# Nanobody design against a GreA/GreB C-terminal domain protein

The target is the transcription elongation factor GreA/GreB C-terminal domain-containing protein from the Parcubacteria group.

Target sequence: MNQTLAHNIQNNSIAIGDWAQVKMPDGSIREFTLASPQEINPSQGKISNESPIGKALWGHVAGDICQYRVGPNSRELLILQVKKA

Starting nanobody, numbered sequentially: QVQLQESGGGLVQAGGSLRLSCAASGRNFRSYAYGWFRQAPGTEREFVAAIAWLFGVTYYADSVKGRFTISIDKAKNTVYLQMNSLKPEDTAVYYCAAGKRVFGPGGYVYWGQGTQVTVSS

Modelled complex:
């Protein structure tokens, strides 16, 4: 019975407290943590799951290409790595 | 909504080369990752190589590293798989696929019909 491996694969999706390294559209690499309201600090990459990038990261895993909005335009990011809290 | 059409398959002698093409079109096709997969009779479909359209990042299965190269010609909206130093064990139906996940399990949603590659001894 392989339930441990299957469950561990699903547990890698990004949720509150999790850290992600991403490749941005300009080619730069950025790091973000989805933070609870008390811990939000955008200058340190601690962002709300309601922000455009936070919404894009929520529920995704390493390897995903995610879309987020900048005004009327959509942009993409690539999730390179996820660390669970 | 993404449409994929493979071409370039055929019969080739061991040690030879072949280039597969995958023409991509449809809604938002430039925002996807593109992969090549292959399947021989009686086996599971096997990942071969992938490239992210926007980012250019590539990934290869260990069995093809150094022999196969994935690339994109953005002007022609075409993904290529250059296969060099072909071996009989490379014989398979090759599929082009598109999805939102460059690496890791799952993520490929759109698939071509496949093109046969046969490598003779």
């Amino acid at each position: 019975m392989n339930q441990t491996l299957a469950h561990n694969i699903q547990n890698n999706s990004i949720a509150i407290g999790d850290w992600a390294q991403v490749k941005m559209p300009d080619g730069s690499i950025r790091e973000f943590t989805l933070a609870s309201p008390q811990e939000i600090n955008p200058s340190q990459g601690k962002i709300s799951n309601e922000s455009p990038i936070g919404k894009a990261l929520w529920g995704h895993v390493a390897g995903d290409i995610c879309q987020y909005r900048v005004g009327p335009n959509s942009r993409e990011l690539l999730i390179l790595q996820v660390k669970k809290a | 909504q993404v449409q994929l059409q493979e071409s370039g398959g055929g019969l080739v002698q061991a040690g030879g080369s072949l280039r597969l093409s995958c023409a991509a079109s449809g809604r938002n096709f430039r925002s996807y990752a593109y992969g090549w997969f292959r399947q021989a009779p009686g086996t599971e479909r096997e990942f071969v190589a992938a490239i992210a359209w926007l980012f250019g990042v590539t990934y290869y299965a260990d069995s093809v590293k150094g022999r196969f190269t994935i690339s994109i010609d953005k002007a022609k909206n075409t993904v290529y798989l250059q296969m060099n130093s072909l071996k009989p064990e490379d014989t398979a139906v090759y599929y082009c696929a598109a999805g939102k996940r460059v690496f890791g399990p799952g993520g490929y949603v759109y698939w071509g019909q496949g093109t046969q590659v046969t490598v003779s001894s």

All structures and binding effects described here are computed predictions, not measurements.

1. K100Y/F103M changes CDR3 of the starting design, the first template. Binder K100 makes a backbone-to-backbone hydrogen bond with target I65, and F103 rests against target A62, G63 and L80. Predicted affinity is about level, so the template stays. Y100 keeps the bond, which needs no particular side chain, while M103 retains only target G63. New hydrogen bonds from binder S31 and F55 to target E76 and K23, respectively, may offset the lost packing.

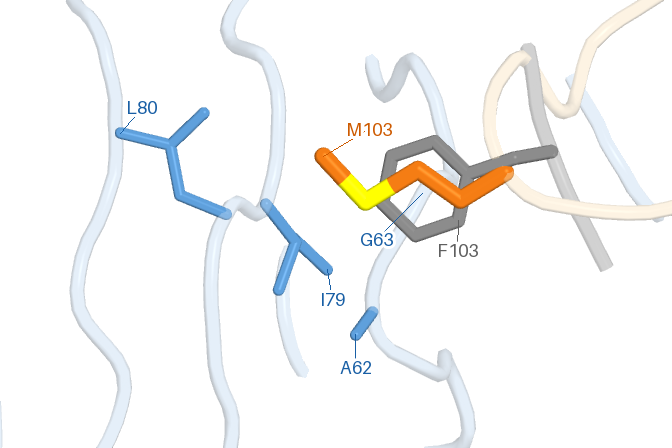
F103M beside target A62, G63 and L80, with the old side chain gray, the new one orange and target residues blue. Dashes in these pictures mark polar contacts in a single prediction; the text follows the consensus of the predictions, so the two can differ.

2. R101V replaces a CDR3 arginine that lies against target V61, G63 and D64 and forms a salt bridge with D64. According to the prediction, it makes the binder worse at holding the target. The valine only grazes target G63 and D64, and the binder shifts, probably because a short, neutral side chain supplies neither the reach nor the charge.

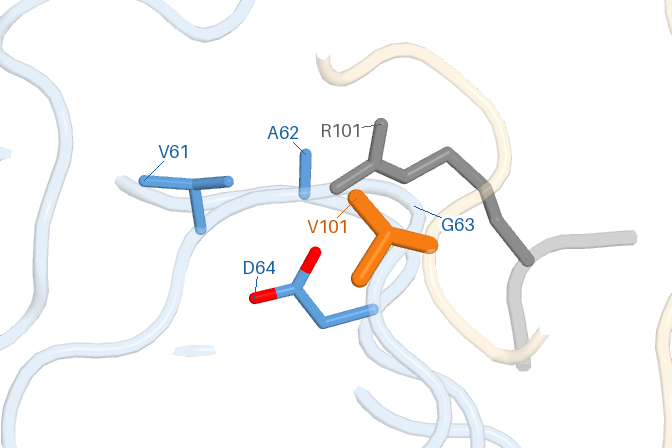
R101V beside target V61, G63 and D64.

3. Y32F/R101V again removes the arginine paired with target D64, along with the hydroxyl of CDR1 Y32, which brushes target I65. Modelled target engagement is reduced relative to the template. F32 sits much as the tyrosine does, while V101 again makes little contact and the binder moves. The missing salt bridge is the likely common cause.

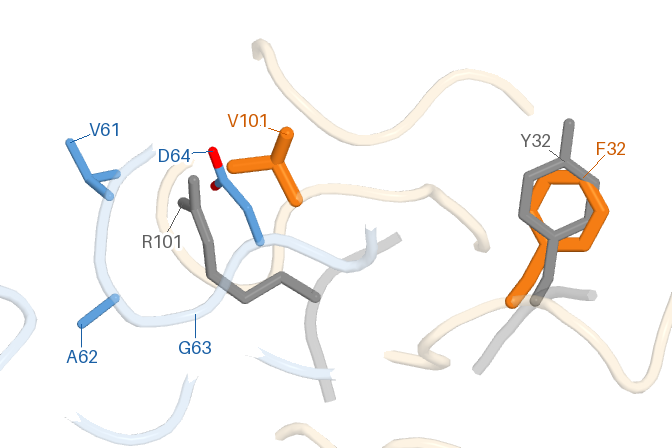
Y32F/R101V with target V61, G63 and D64.

4. F55D/F103Y/P105Y alters CDR2 and CDR3. Binder F55 nestles against target K23, E76, L77 and L78, F103 covers target A62, G63 and L80, and P105 has no stable contact. Relative to the template, this mutant probably binds far worse. It cannot be placed reliably on the target. Aspartate would be a poor match for two leucines and a glutamate, although the three changes cannot be separated.

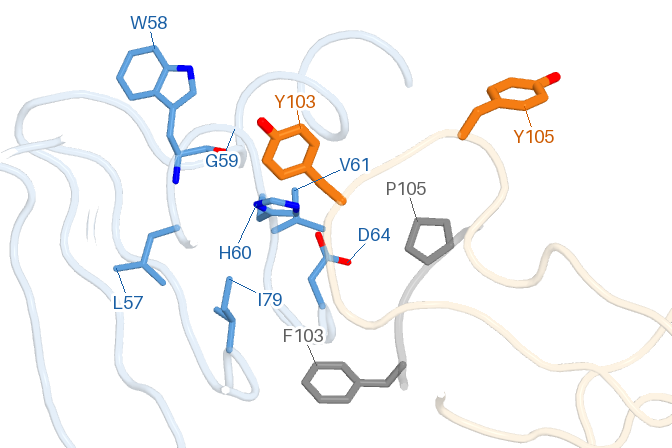
F103Y/P105Y laid onto the template's pose, near target W58, H60, V61 and D64.

5. V102P changes a CDR3 valine that touches target I65 and L78 and shares a backbone hydrogen bond with target G63. Predicted binding deteriorates sharply, and no convincing complex emerges. Proline lacks an amide hydrogen and constrains the main chain, so it probably breaks the pairing with this target strand.

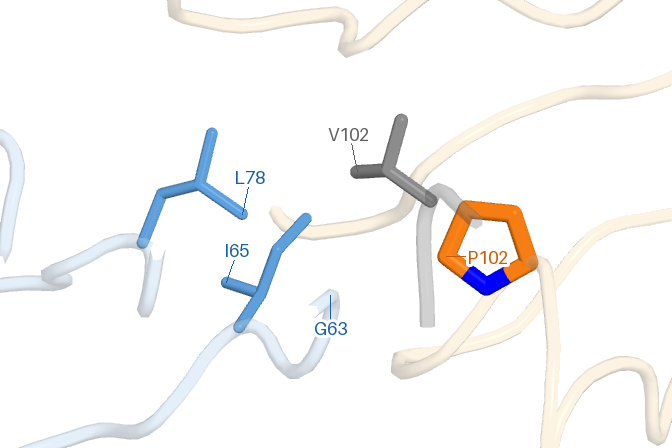
V102P laid onto the template's pose, beside target G63, I65 and L78.

6. S31K lengthens a CDR1 residue that sits against target E76. The binding outlook is likely neutral, and the change is not kept. Despite its complementary charge, the lysine finds no lasting partner, which suggests that the serine's contact contributes little.

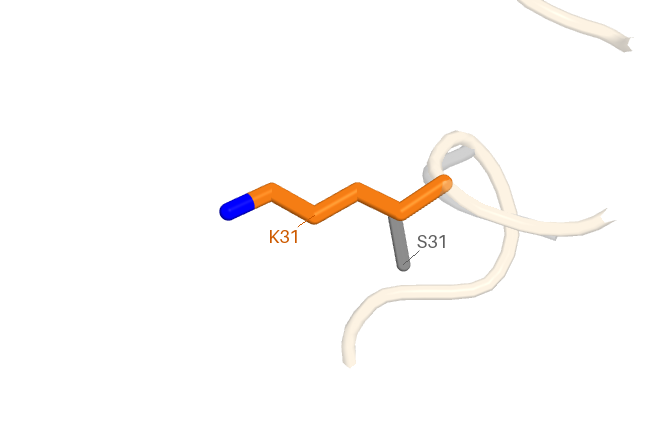
S31K, with the old binder laid onto the new pose and no target residue close enough to draw.

7. F55Y/F103G adds a hydroxyl to the ring facing target K23 and E76 through L78, and removes the ring facing target A62, G63 and L80. Predicted affinity is far down, with no dependable binding geometry. The hydroxyl may be hard to bury, and glycine gives up side-chain packing, so either change could be responsible.

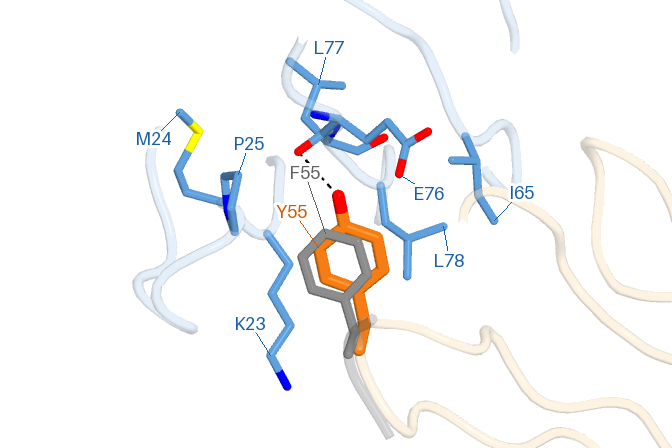
F55Y among target K23, E76, L77 and L78.

8. F103D puts an acid in place of the ring on target A62, G63 and L80. The prediction has the binder holding the target less well. It shifts, and D103 only skims target M1, L5, A62 and G63. This largely nonpolar patch probably offers a carboxylate little in return for shedding water.

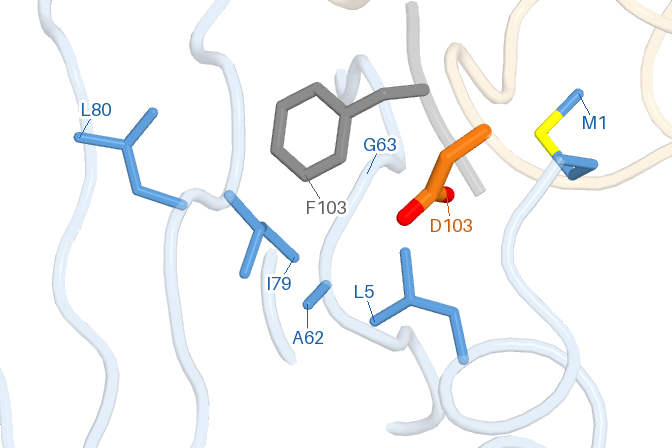
F103D near target M1, L5, A62 and G63.

9. F55K/K100V replaces the ring on target K23 and E76 through L78, together with the residue whose backbone pairs with target I65. The mutant probably binds much more weakly than the template, and its position on the target is uncertain. Since binder position 100 accepts tyrosine in mutant 1, a charge replacing F55 is the stronger suspect.

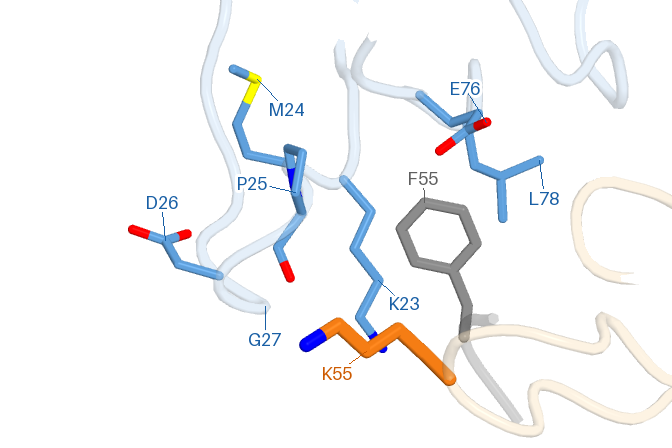
F55K laid onto the template's pose, near target K23, E76 and L78.

10. F103L substitutes a smaller hydrophobic side chain for the ring on target A62, G63 and L80. Computed binding improves, and this mutant becomes the template. L103 only brushes target A62. As the binder resettles, F55 gains a backbone hydrogen bond to target K23, V57 meets target L80, and V102 trades packing with target I65 for G63. The same rearrangements appear in mutant 2, so they do not by themselves explain the gain.

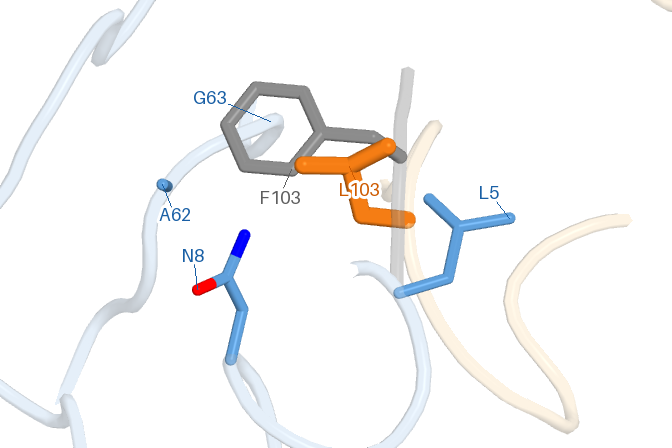
F103L near target L5, A62 and G63, with the old binder laid onto the new pose.

11. S31V/V57W/P105F enlarges a residue in each CDR. Binder S31 lightly touches target I65 and E76, V57 lies on target L78 and L80, and P105 now meets target I9. The predicted binding outlook is strongly negative. No reliable complex is available to show why, though tryptophan may be too bulky against the two leucines.

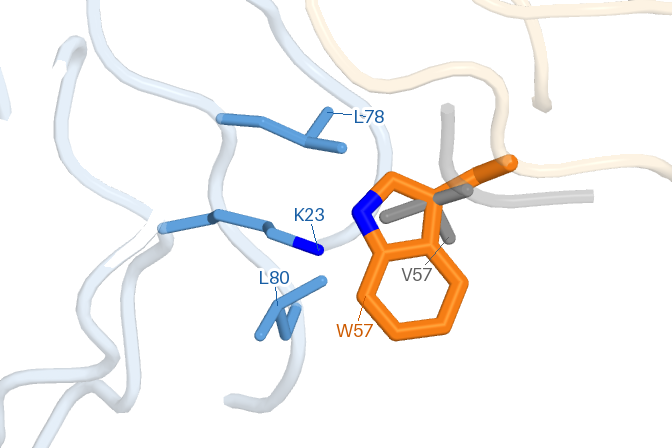
V57W beside target K23, L78 and L80.

12. R30G/G107R removes an arginine from CDR1 and adds one to CDR3, at positions with no persistent target contact. Predicted affinity falls steeply. Neither new residue engages the target, so the contacts give no explanation. Adding or removing a glycine could alter loop shape or flexibility.

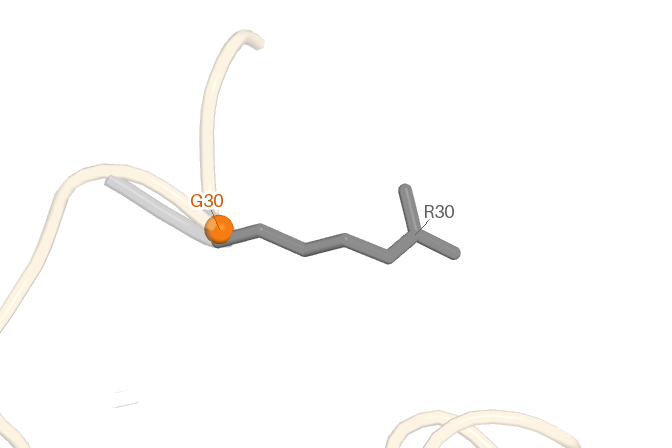
R30G, with no target residue close enough to draw.

13. V102H puts a larger, polar ring where the binder's valine touches target G63 and pairs with its backbone. According to the prediction, the binder's hold becomes far weaker. In a shifted complex, H102 meets target V61 and makes a backbone hydrogen bond to target D64 instead, while binder R101 loses its salt bridge. Histidine appears to push CDR3 out of register.

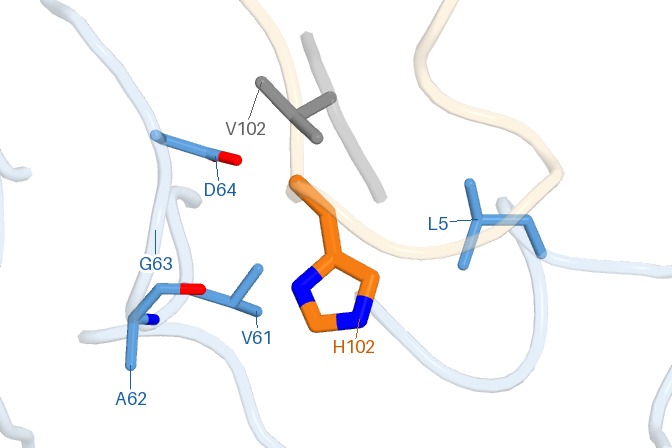
V102H beside target V61, G63 and D64.

14. V102I/L103Y/G107R changes only CDR3. Binder V102 pairs with target G63, L103 grazes target A62, and G107 has no regular partner. Modelled engagement improves, making this the new template. The binder shifts, with I102 preserving the backbone bond, Y103 covering target A62 and G63, R107 just reaching target D64, and S31 settling against target E76. Fuller packing by the tyrosine may help, but no change is isolated. G107R is tolerated here, which points toward R30G as the problem in mutant 12.

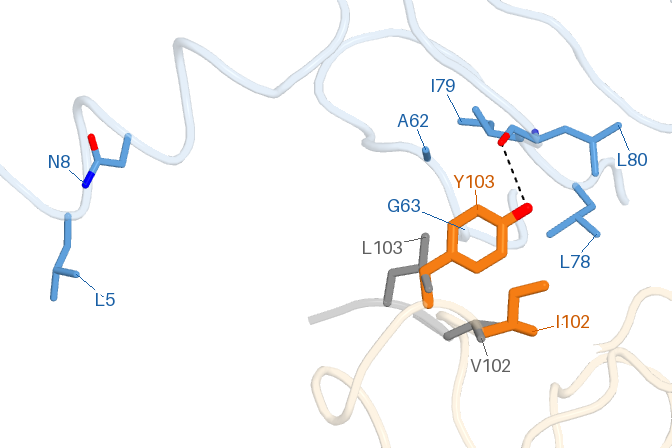
V102I/L103Y near target A62, G63, L78 and L80.

15. L54F/F55P changes neighbors in CDR2. Binder L54 touches target E76, while F55 has a backbone hydrogen bond to target K23 and contacts target K23, M24 and E76 through L78. Relative to the template, the mutant probably binds far worse. It has no trustworthy placement. Proline both removes the aromatic ring and restricts the backbone, a plausible cause, though L54F may contribute.

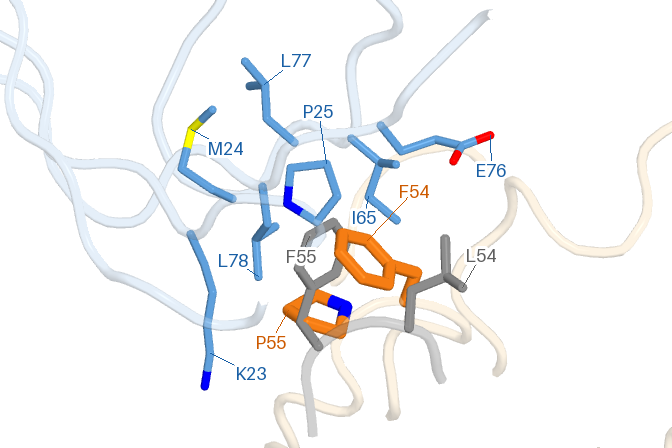
L54F/F55P among target K23, M24, E76 and L78.

16. S31W/L54H introduces rings at two binder positions that touch target E76. Predicted binding remains comparable, and the template is unchanged. W31 keeps that contact, H54 hydrogen-bonds to the backbone of target P25, and binder R107 forms a salt bridge with target D64. Binder F55 loses target M24, so gains and losses may cancel.

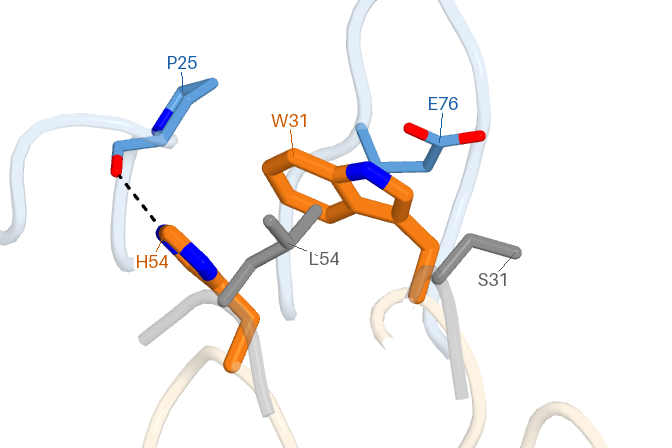
S31W/L54H beside target P25 and E76.

17. S31Y/F55Y/I102T alters the binder's serine on target E76, its ring against target K23, M24 and E76 through L78, and its isoleucine paired with target G63. The binding outlook is likely very poor, and no well-defined complex results. Binder position 31 accepts a large ring in mutant 16, whereas F55Y also features in mutant 7. The hydroxyl at 55 is therefore suspect, although I102T cannot be excluded.

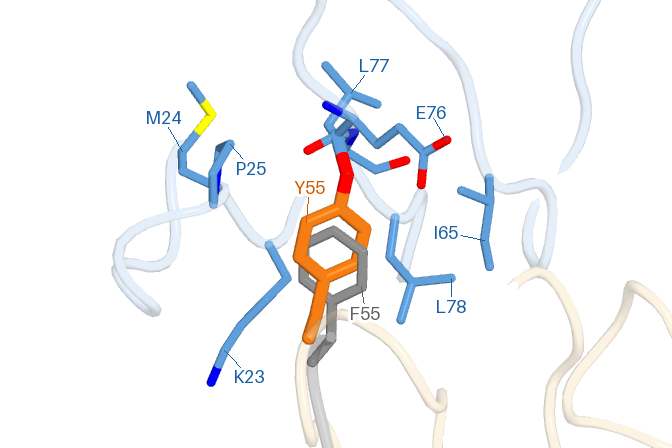
F55Y beside target K23, M24, E76 and L78.

18. L54R/I102V places a positive charge where the binder's leucine touches target E76, and restores valine opposite target G63. Predicted affinity is up, and the mutant becomes the template. R54 forms a salt bridge with target E76, to which binder S31 now hydrogen-bonds, and V102 keeps its backbone bond. Binder R107 gains a hydrogen bond to target H60 and a salt bridge with target D64, while F55 loses target M24. Charge pairing is the likely benefit, though the valine may share the credit.

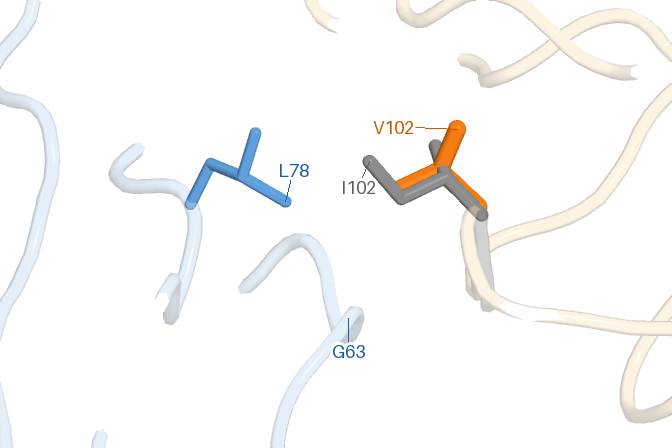
I102V beside target G63 and L78.

19. A33S/F55L/R107K spans all three CDRs. Binder A33 grazes target I65, F55 lies on target K23 and E76 through L78, and R107 bonds to target H60 and D64. The prediction makes this binder far worse at holding the target. S33 behaves like the alanine, but L55 keeps only target L77 and L78, and K107 has no stable partner. Added packing by binder R54, V57 and R101 apparently cannot replace the broad aromatic ring and arginine's multiple hydrogen-bond donors.

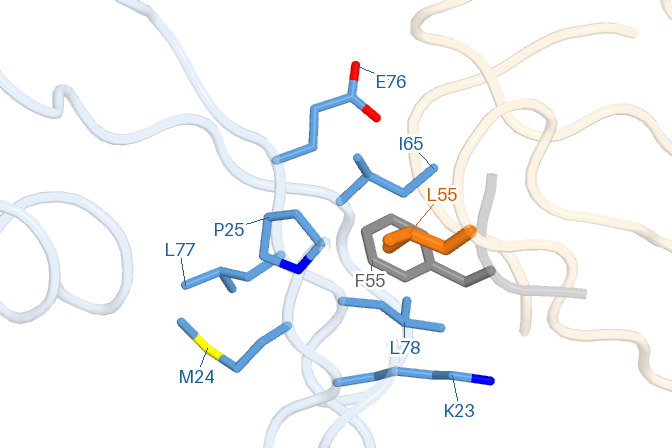
F55L among target K23, E76, L77 and L78.

The best design is mutant 18, which carries L54R/F103Y/G107R relative to the start. It is predicted to bind far better than the starting nanobody, with a confidently modelled interface.

Final sequence: QVQLQESGGGLVQAGGSLRLSCAASGRNFRSYAYGWFRQAPGTEREFVAAIAWRFGVTYYADSVKGRFTISIDKAKNTVYLQMNSLKPEDTAVYYCAAGKRVYGPGRYVYWGQGTQVTVSS

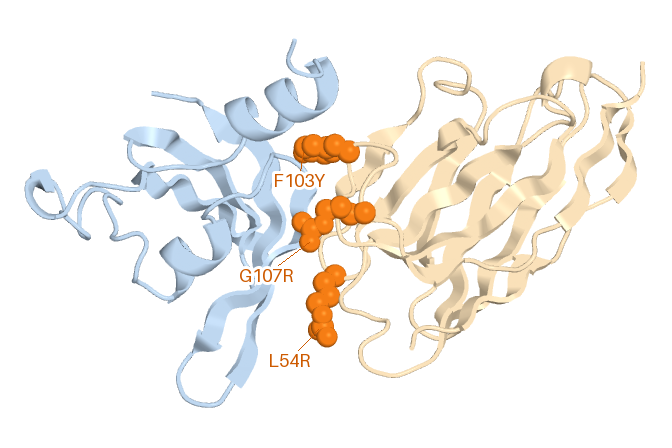
The final complex, with the target pale blue, the binder pale orange and side chains that differ from the start as orange spheres.

The predictions favor a binder whose CDR3 backbone, at positions 100 and 102, pairs with target I65 and G63. Valine or isoleucine suits 102, and an uncharged, largely hydrophobic residue such as leucine or tyrosine suits 103. In CDR2, they favor F55 against target K23 and E76 through L78, with a compact V57 alongside. Every mutant lacking F55 fares far worse, although each also carries other changes. Arginines match the surrounding acids, with binder R101 and R107 on target D64 and binder R54 on target E76. Binder position 31 is comparatively permissive.

The clearest things to avoid in the binder are proline or histidine at 102, aspartate at 103, and trading R101 for a short, neutral residue. On less direct evidence, the predictions also argue against replacing F55 or putting glycine at 30.